# Predicted effects of mutations in a minibinder against an NTF2 family protein

## Starting design

The target is a nuclear transport factor 2 family protein from Actinomycetota, possibly one domain of a longer chain. The binder is a 67-residue minibinder. Structures and binding effects here are all computed; nothing has been measured.

Target sequence: MSHKELIDRHRAAILAGDYDALMATYAEDAAIVSAMANAVGHEAIRGWYEYTPEGTFNGFQEVQSAEHDNVYALIWKTDSMPFSTDTFVVENGKIVRQTVAISTFS

Starting design: ELLALLKTADPNDTLEEKLEKLKKAAKVMKREYREAVAATDDEDEKKEIQVFFFLLVQMVVNIFMNN

Modelled complex:
Amino acid sequence: MSHKELIDRHRAAILAGDYDALMATYAEDAAIVSAMANAVGHEAIRGWYEYTPEGTFNGFQEVQSAEHDNVYALIWKTDSMPFSTDTFVVENGKIVRQTVAISTFS
Amino acid sequence: ELLALLKTADPNDTLEEKLEKLKKAAKVMKREYREAVAATDDEDEKKEIQVFFFLLVQMVVNIFMNN
């Protein structure tokens, strides 16, 4: 399975609210890292997405993606976030590390 | 209120206890989000509120789960 295929599954799971399918894309020891908070392990990562306010991903569009070796970068936007990025590190067909940076209007 | 729930965070809680506290905090955040959005007619302000609560969820999960 290609890295693009894995990241597409990750996105589709989030948009469908299918958190079991979402967690299947992460390694057991995966971590999400951001400037304000980390989510380490499956239960914390699930909480990050499961408790997201309704409508947060309305208007989701992939703006651009790029890949080098096992690193996949995604630029995306939503109705509320005009420019946001994720970077994924993939090993053995699973996300092991992810960074998230979001933007706001203003 | 959310602050009172956050003060109950305890690194010695079991996973089940941590998840239960997180679930309670999530209910409070969902209610507060809906009230804040309902209190304004400004579409730009609604977007700002949505992003604030998205970030708040991330921090609250970290408080209960990654202590």

The binder docks through its second and third helices. On helix 2, L15 packs against target E43, L22 and A26 against Y51, and Y33 against P53, while R34 forms a salt bridge with E54. Helix 3 supplies most of the interface. Its K47, Q50 and V51 lie near target D79, S80, T56 and T104; F54 and L55 reach the hydrophobic M81 and I102; V57, Q58 and V61 line Y51, W48, G47 and A44. Near the C-terminus, M59 meets M36, N62 meets A37, M65 meets A44, and the N66 side chain hydrogen-bonds to the backbone of N38.

## L22V and A26M

Both mutations are on helix 2, where L22 and A26 pack against target Y51. One shortens a side chain and the other lengthens its neighbor. The design is predicted to bind more weakly, so the template stays. V22 and M26 both still pack on Y51, but binder R34 loses its salt bridge with target E54, which may account for the drop.

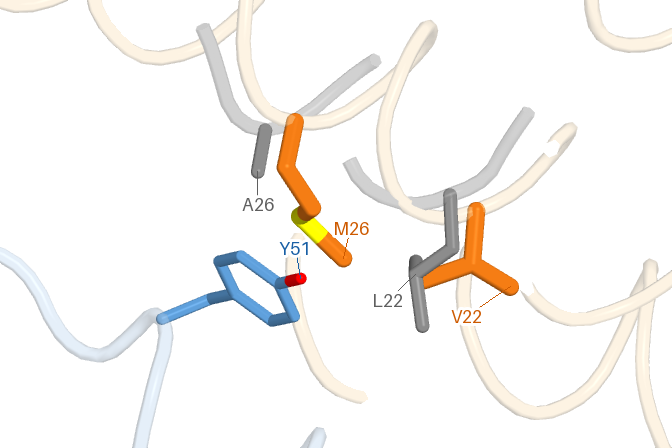
Close-up of A26M and L22V beside target Y51, with old side chains gray, new ones orange and target residues blue. Each close-up shows one of several predicted models, with close polar atoms joined by dashes; only those that persist from model to model count as bonds in the text.

## K30L and E48V

These mutations replace charged residues with hydrophobic ones at the rim. K30 makes slight contact with target E54, and E48 does the same with S106. Predicted affinity is essentially unchanged, and the template is kept. L30 still only grazes E54, and V48 has no steady partner. Neither position contributes much contact to begin with, which probably explains the small effect.

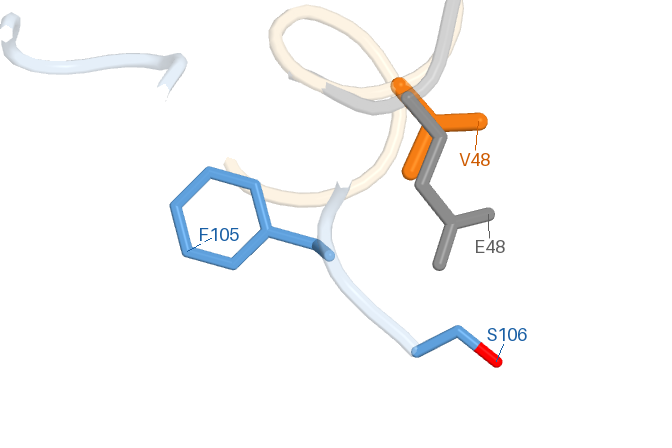
Close-up of E48V near target F105 and S106.

## L22K and L55P

L22 packs on target Y51, and L55, on helix 3, packs on I102. Here they become lysine and proline. Affinity is expected to be sharply reduced, and the template does not change. Neither new side chain can be placed reliably in the model. Proline disrupts helices, so L55P may disturb helix 3 itself, though the pair does not separate its effect from that of L22K.

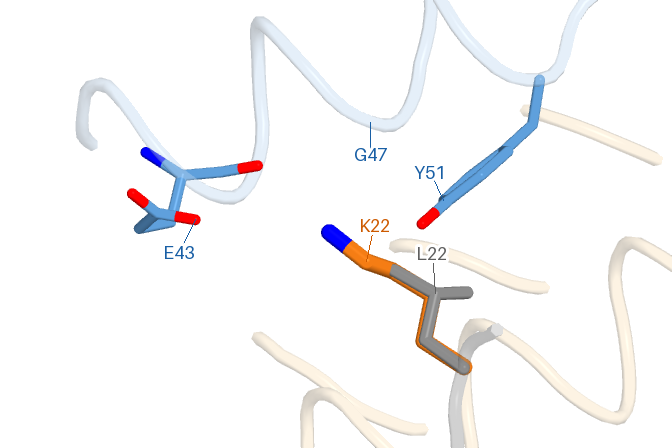
Close-up of L22K with target E43, G47 and Y51.

## L22R and R34E

L22 again gives up its packing on target Y51, this time to arginine, while R34, the salt-bridge partner of target E54, becomes glutamate. This design is predicted to bind more weakly than the template, which remains in place. The positions of both new side chains are uncertain. R34E puts a negative charge where a positive one had faced E54, so repulsion is a plausible contributor.

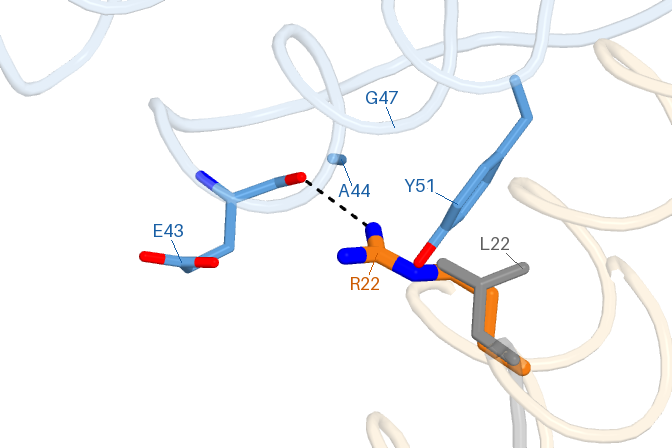
Close-up of L22R with target E43, A44, G47 and Y51.

## F54A and N62S

F54 fills a broad patch of the target formed by T52, T56, F57, M81 and I102. N62, two turns further along helix 3, packs on A37. Both become smaller. The design is predicted to bind more tightly and becomes the new template. A54 only brushes T52, P53, T56 and I102, while S62 keeps the A37 contact. The contacts do not explain a gain that comes with less packing, nor show which mutation is responsible.

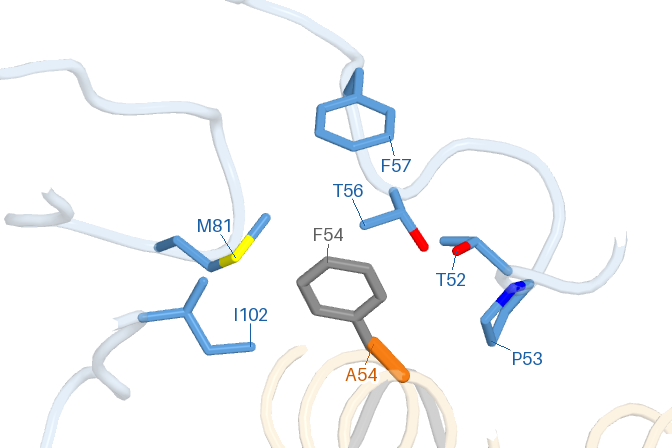
Close-up of F54A with target T52, P53, T56, F57, M81 and I102.

## Q58Y and V61R

Q58 packs on target W48, and V61 sits over A44, G47 and W48. The mutations bring in an aromatic ring and a long, charged side chain. Binding is predicted to be much weaker, and the template carries on unaltered. Neither new residue has a dependable position. Arginine is a poor substitute for a compact hydrophobic residue beside alanine and glycine, which may be part of the problem.

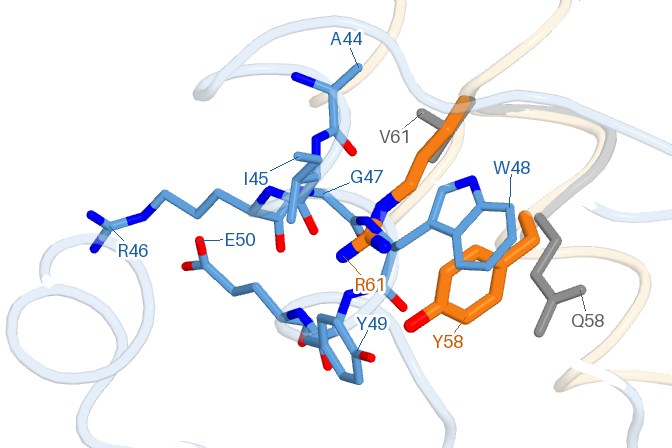
V61R and Q58Y laid onto the earlier design's pose, with target A44, I45, R46, G47, W48, Y49 and E50.

## L15R and S62H

L15 packs on target E43 through a hydrophobic side chain, and S62 packs on A37. They become arginine and histidine. Together they are expected to enhance affinity, and the pair enters the template. R15 now forms a salt bridge with E43, while the H62 side chain adds packing on N38 and a hydrogen bond to its backbone. Matching E43 with a positive charge is a likely benefit, but the two contributions cannot be separated.

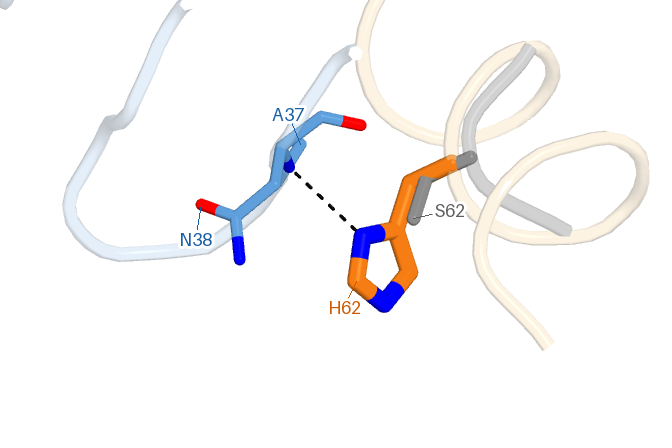
Close-up of S62H with target A37 and N38.

## V51F and Q58Y

V51 packs on target S80 and T104, and Q58 on W48. Both are exchanged for larger aromatic residues. A large loss of affinity is predicted, and the template stands. Yet contacts multiply: F51 reaches M81, I102, S103 and T104, while Y58 touches I32, S34, A37, N38 and W48 and hydrogen-bonds to the backbone of I32 and A37. H62 loses its packing on N38, so the added bulk may come at the expense of neighboring contacts.

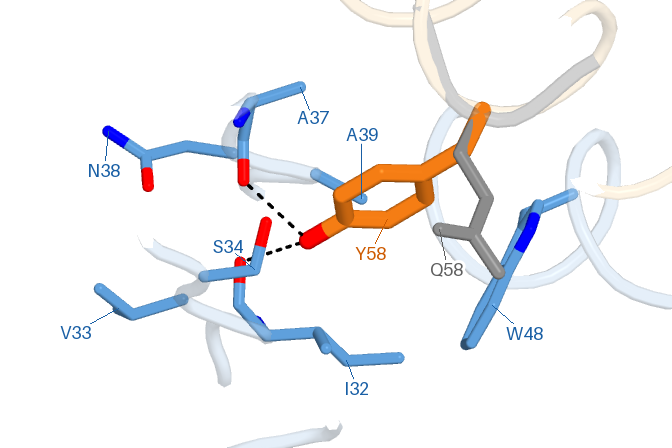
Close-up of Q58Y with target I32, V33, S34, A37, N38, A39 and W48.

## Q58F and M59Y

Q58, which packs on target W48, becomes phenylalanine, and its neighbor M59, which packs on M36, becomes tyrosine. The result is predicted to be weaker binding, leaving the template as it was. F58 spreads over I32, S34, A37, N38, A39 and W48, but Y59 makes only light contact with M36 and A37. V61 also loses G47, and H62 loses N38. As in the previous design, large aromatic residues may crowd out nearby packing.

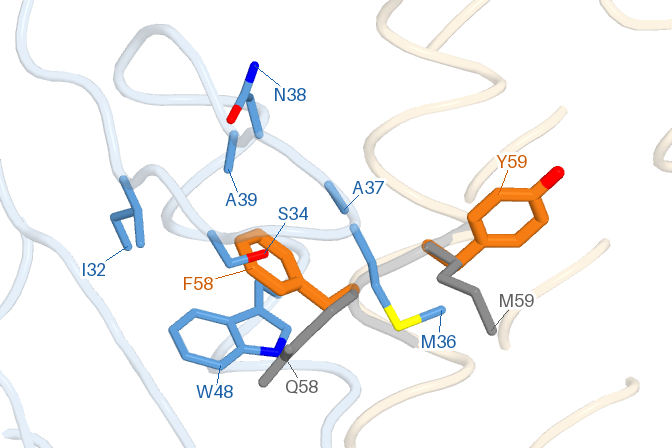
Close-up of Q58F and M59Y with target I32, S34, M36, A37, N38, A39 and W48.

## Q50E and V60A

The Q50 side chain hydrogen-bonds to the backbone of target E54 and G55 and to S80, and it packs on T56. V60 has no steady target contact. With glutamate and alanine in their place, affinity is expected to fall, and the template is retained. E50 keeps a similar network, bonding to S80 and the backbone of G55 and T56. The contacts therefore explain little, though a full charge may be costlier to bury here than a neutral amide.

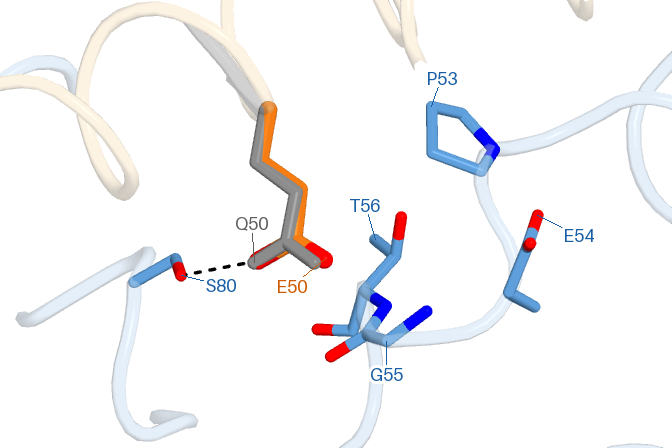
Close-up of Q50E with target P53, E54, G55, T56 and S80.

## L22F and N66L

L22 packs on target Y51, and N66, in the C-terminal loop, packs on N38. Both receive different hydrophobic side chains. The design is predicted to bind far more weakly, so the template persists. F22 packs on G47 as well as Y51, whereas L66 only skims N38 and V40. Losing the polar amide beside polar N38 may contribute.

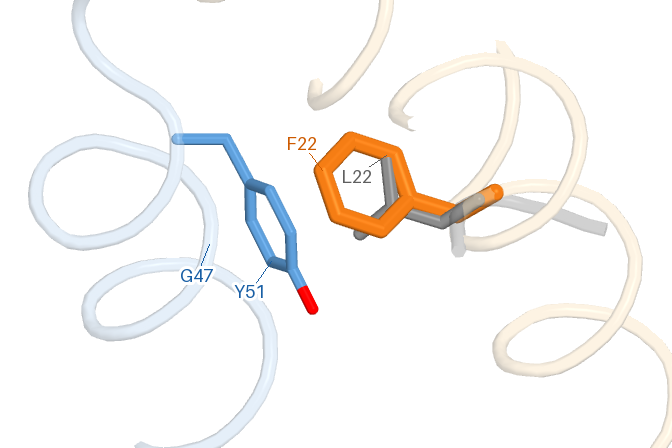
Close-up of L22F with target G47 and Y51.

## M59V and N66W

M59 packs on target M36, and N66 on N38. Valine shortens the first side chain, while tryptophan greatly enlarges the second. Reduced affinity is predicted, and the template remains the reference. W66 packs on both N38 and V40, but V59 loses M36 and barely reaches A37. Valine's shorter reach is a reasonable explanation, although W66 could also contribute.

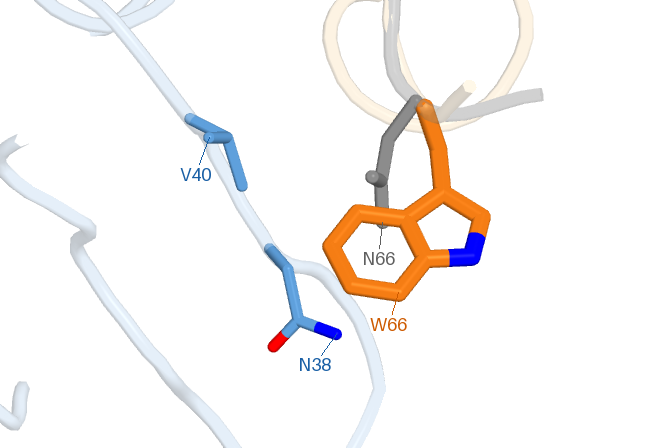
Close-up of N66W with target N38 and V40.

## E48V and M65I

E48 lightly touches target F105, and M65 packs on A44. Both become branched hydrophobic residues. This design is expected to bind more weakly, and the template is not replaced. V48 still makes only light contact, with T104 and F105, and I65 still packs on A44. The listed contacts offer no clear reason for the loss.

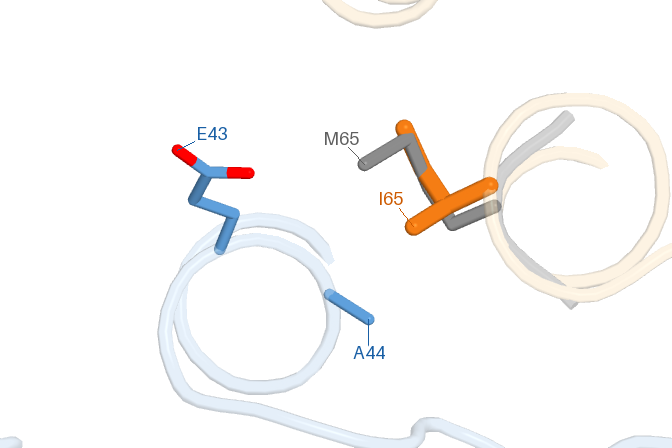
Close-up of M65I with target E43 and A44.

## E48D and V51A

E48 grazes target F105, while V51 packs on S80 and T104. Both side chains become shorter. Predicted affinity barely moves, and the template is carried forward unchanged. D48 hydrogen-bonds to S106, A51 keeps T104 but loses S80, and nearby Q50 gains packing on S80. These small gains and losses may offset one another.

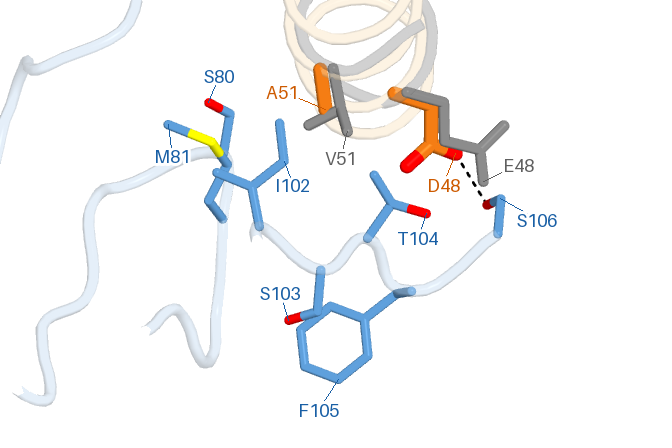
Close-up of V51A and E48D with target S80, M81, I102, S103, T104, F105 and S106.

## L19R and Q50K

L19 lightly touches target E43. Q50 hydrogen-bonds to S80 and the backbone of E54 and G55, and packs on T56. Both become positively charged. The design is predicted to bind more weakly, and the template holds. R19 forms a salt bridge with E43, while K50 packs on G55 and T56 without the former hydrogen bonds. The cost of burying a charge at position 50 may outweigh the new salt bridge.

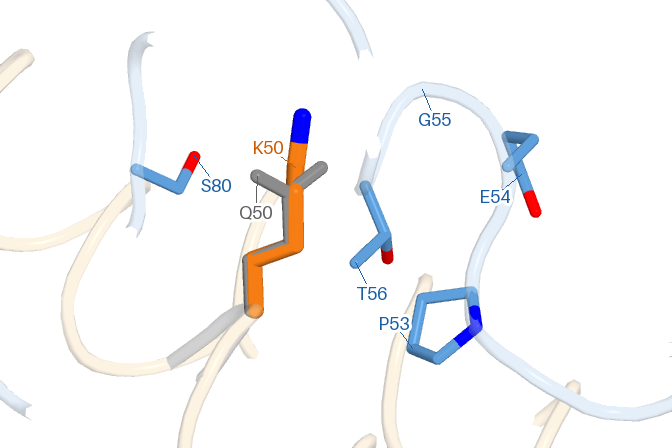
Close-up of Q50K with target P53, E54, G55, T56 and S80.

## K47L and F53W

K47 packs on target D79, S80 and F105, and F53 packs on P53. The first loses its charge and the second gains bulk. Affinity is expected to be reduced, so the template is unaltered. L47 retains D79 and S80, but W53 scarcely meets P53. Removing a positive charge beside acidic D79 may hurt, though the weakened P53 contact is another candidate.

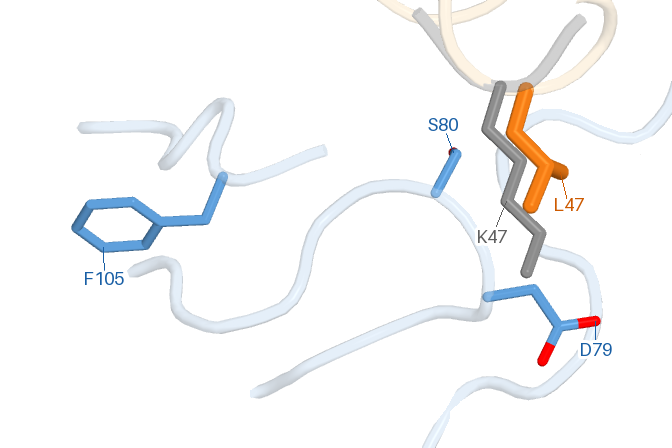
Close-up of K47L with target D79, S80 and F105.

## K47R and H62T

K47 packs on target D79, S80 and F105. H62 packs on A37 and N38 and hydrogen-bonds to the N38 backbone. Their replacements are arginine and threonine. No meaningful change in affinity is predicted, and the template continues. R47 packs only on S80, while T62 keeps A37 and the backbone hydrogen bond. Preserving the positive charge and that hydrogen bond may limit the effect.

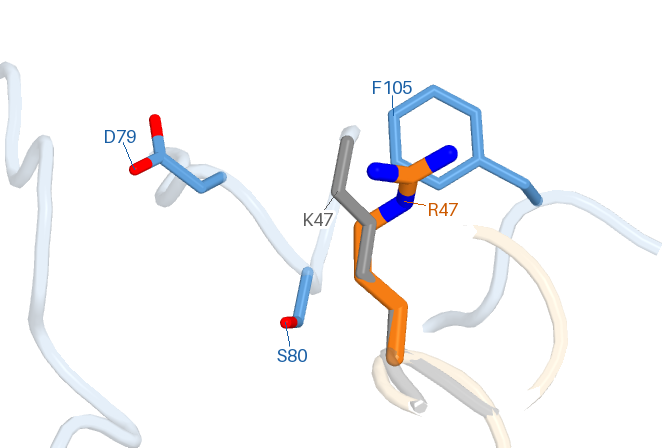
Close-up of K47R with target D79, S80 and F105.

## Q50I and A54M

Q50 hydrogen-bonds to target S80 and the backbone of E54 and G55, and packs on T56. A54 brushes T52, P53, T56 and I102. Both become larger hydrophobic residues. This design is predicted to bind more tightly and becomes the template. I50 keeps only T56, but M54 packs on T56, M81 and I102, and the Y33 side chain gains a hydrogen bond to the E54 backbone. Flexible, hydrophobic methionine probably suits M81 and I102, though Q50I may also contribute.

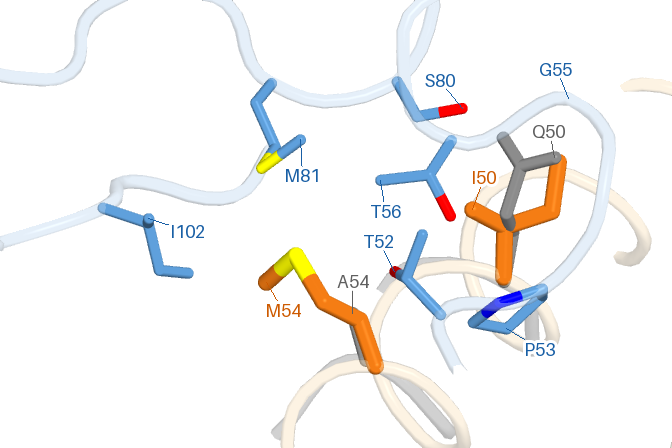
Close-up of Q50I and A54M with target T52, P53, G55, T56, S80, M81 and I102.

## Final design

The last template is the best overall, and is predicted to bind far more tightly than the starting design. It carries L15R, Q50I, F54M and N62H.

Final design: ELLALLKTADPNDTREEKLEKLKKAAKVMKREYREAVAATDDEDEKKEIIVFFMLLVQMVVHIFMNN

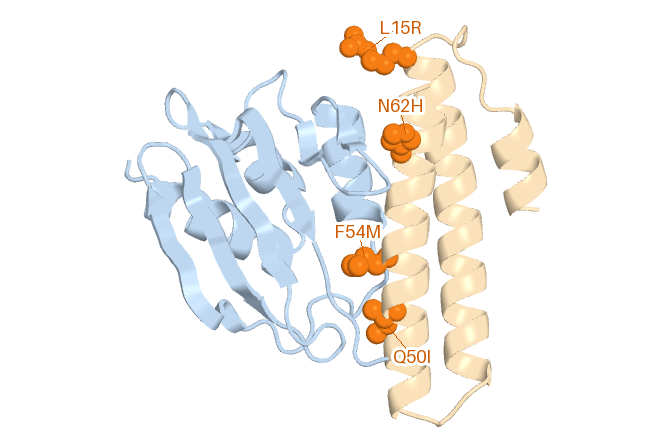
The whole final complex, with target pale blue, binder pale orange and side chains that differ from the start shown as orange spheres.

## What this target wants from a binder

The predictions favor a helix 3 that is mostly hydrophobic and closely fitted. Position 54 faces target T56, M81 and I102: alanine and then methionine each appear in improved designs, though each arrived with a partner. Position 50 seems to favor a neutral side chain. Isoleucine is in the best design, while glutamate and lysine both occur in weaker ones.

Charge should complement the target. A positive residue at 15 suits target E43, R34 suits E54, and a positive residue at 47 appears preferable near D79. An added salt bridge is no guarantee, as the L19R design shows.

L22 is best left alone beside Y51: valine, lysine, arginine and phenylalanine all appear in weaker designs. The same caution covers Q58 near W48, M59 near M36 and N66 near N38, where every replacement tried accompanies a loss. Position 62 favors a side chain that packs on A37 and can hydrogen-bond to the N38 backbone; histidine and threonine both do so.

What to avoid is proline within helix 3, a long charged residue over A44 and G47, and large aromatic residues at 58, even when they add contacts. Since mutations were tested in pairs, these position-by-position lessons remain tentative.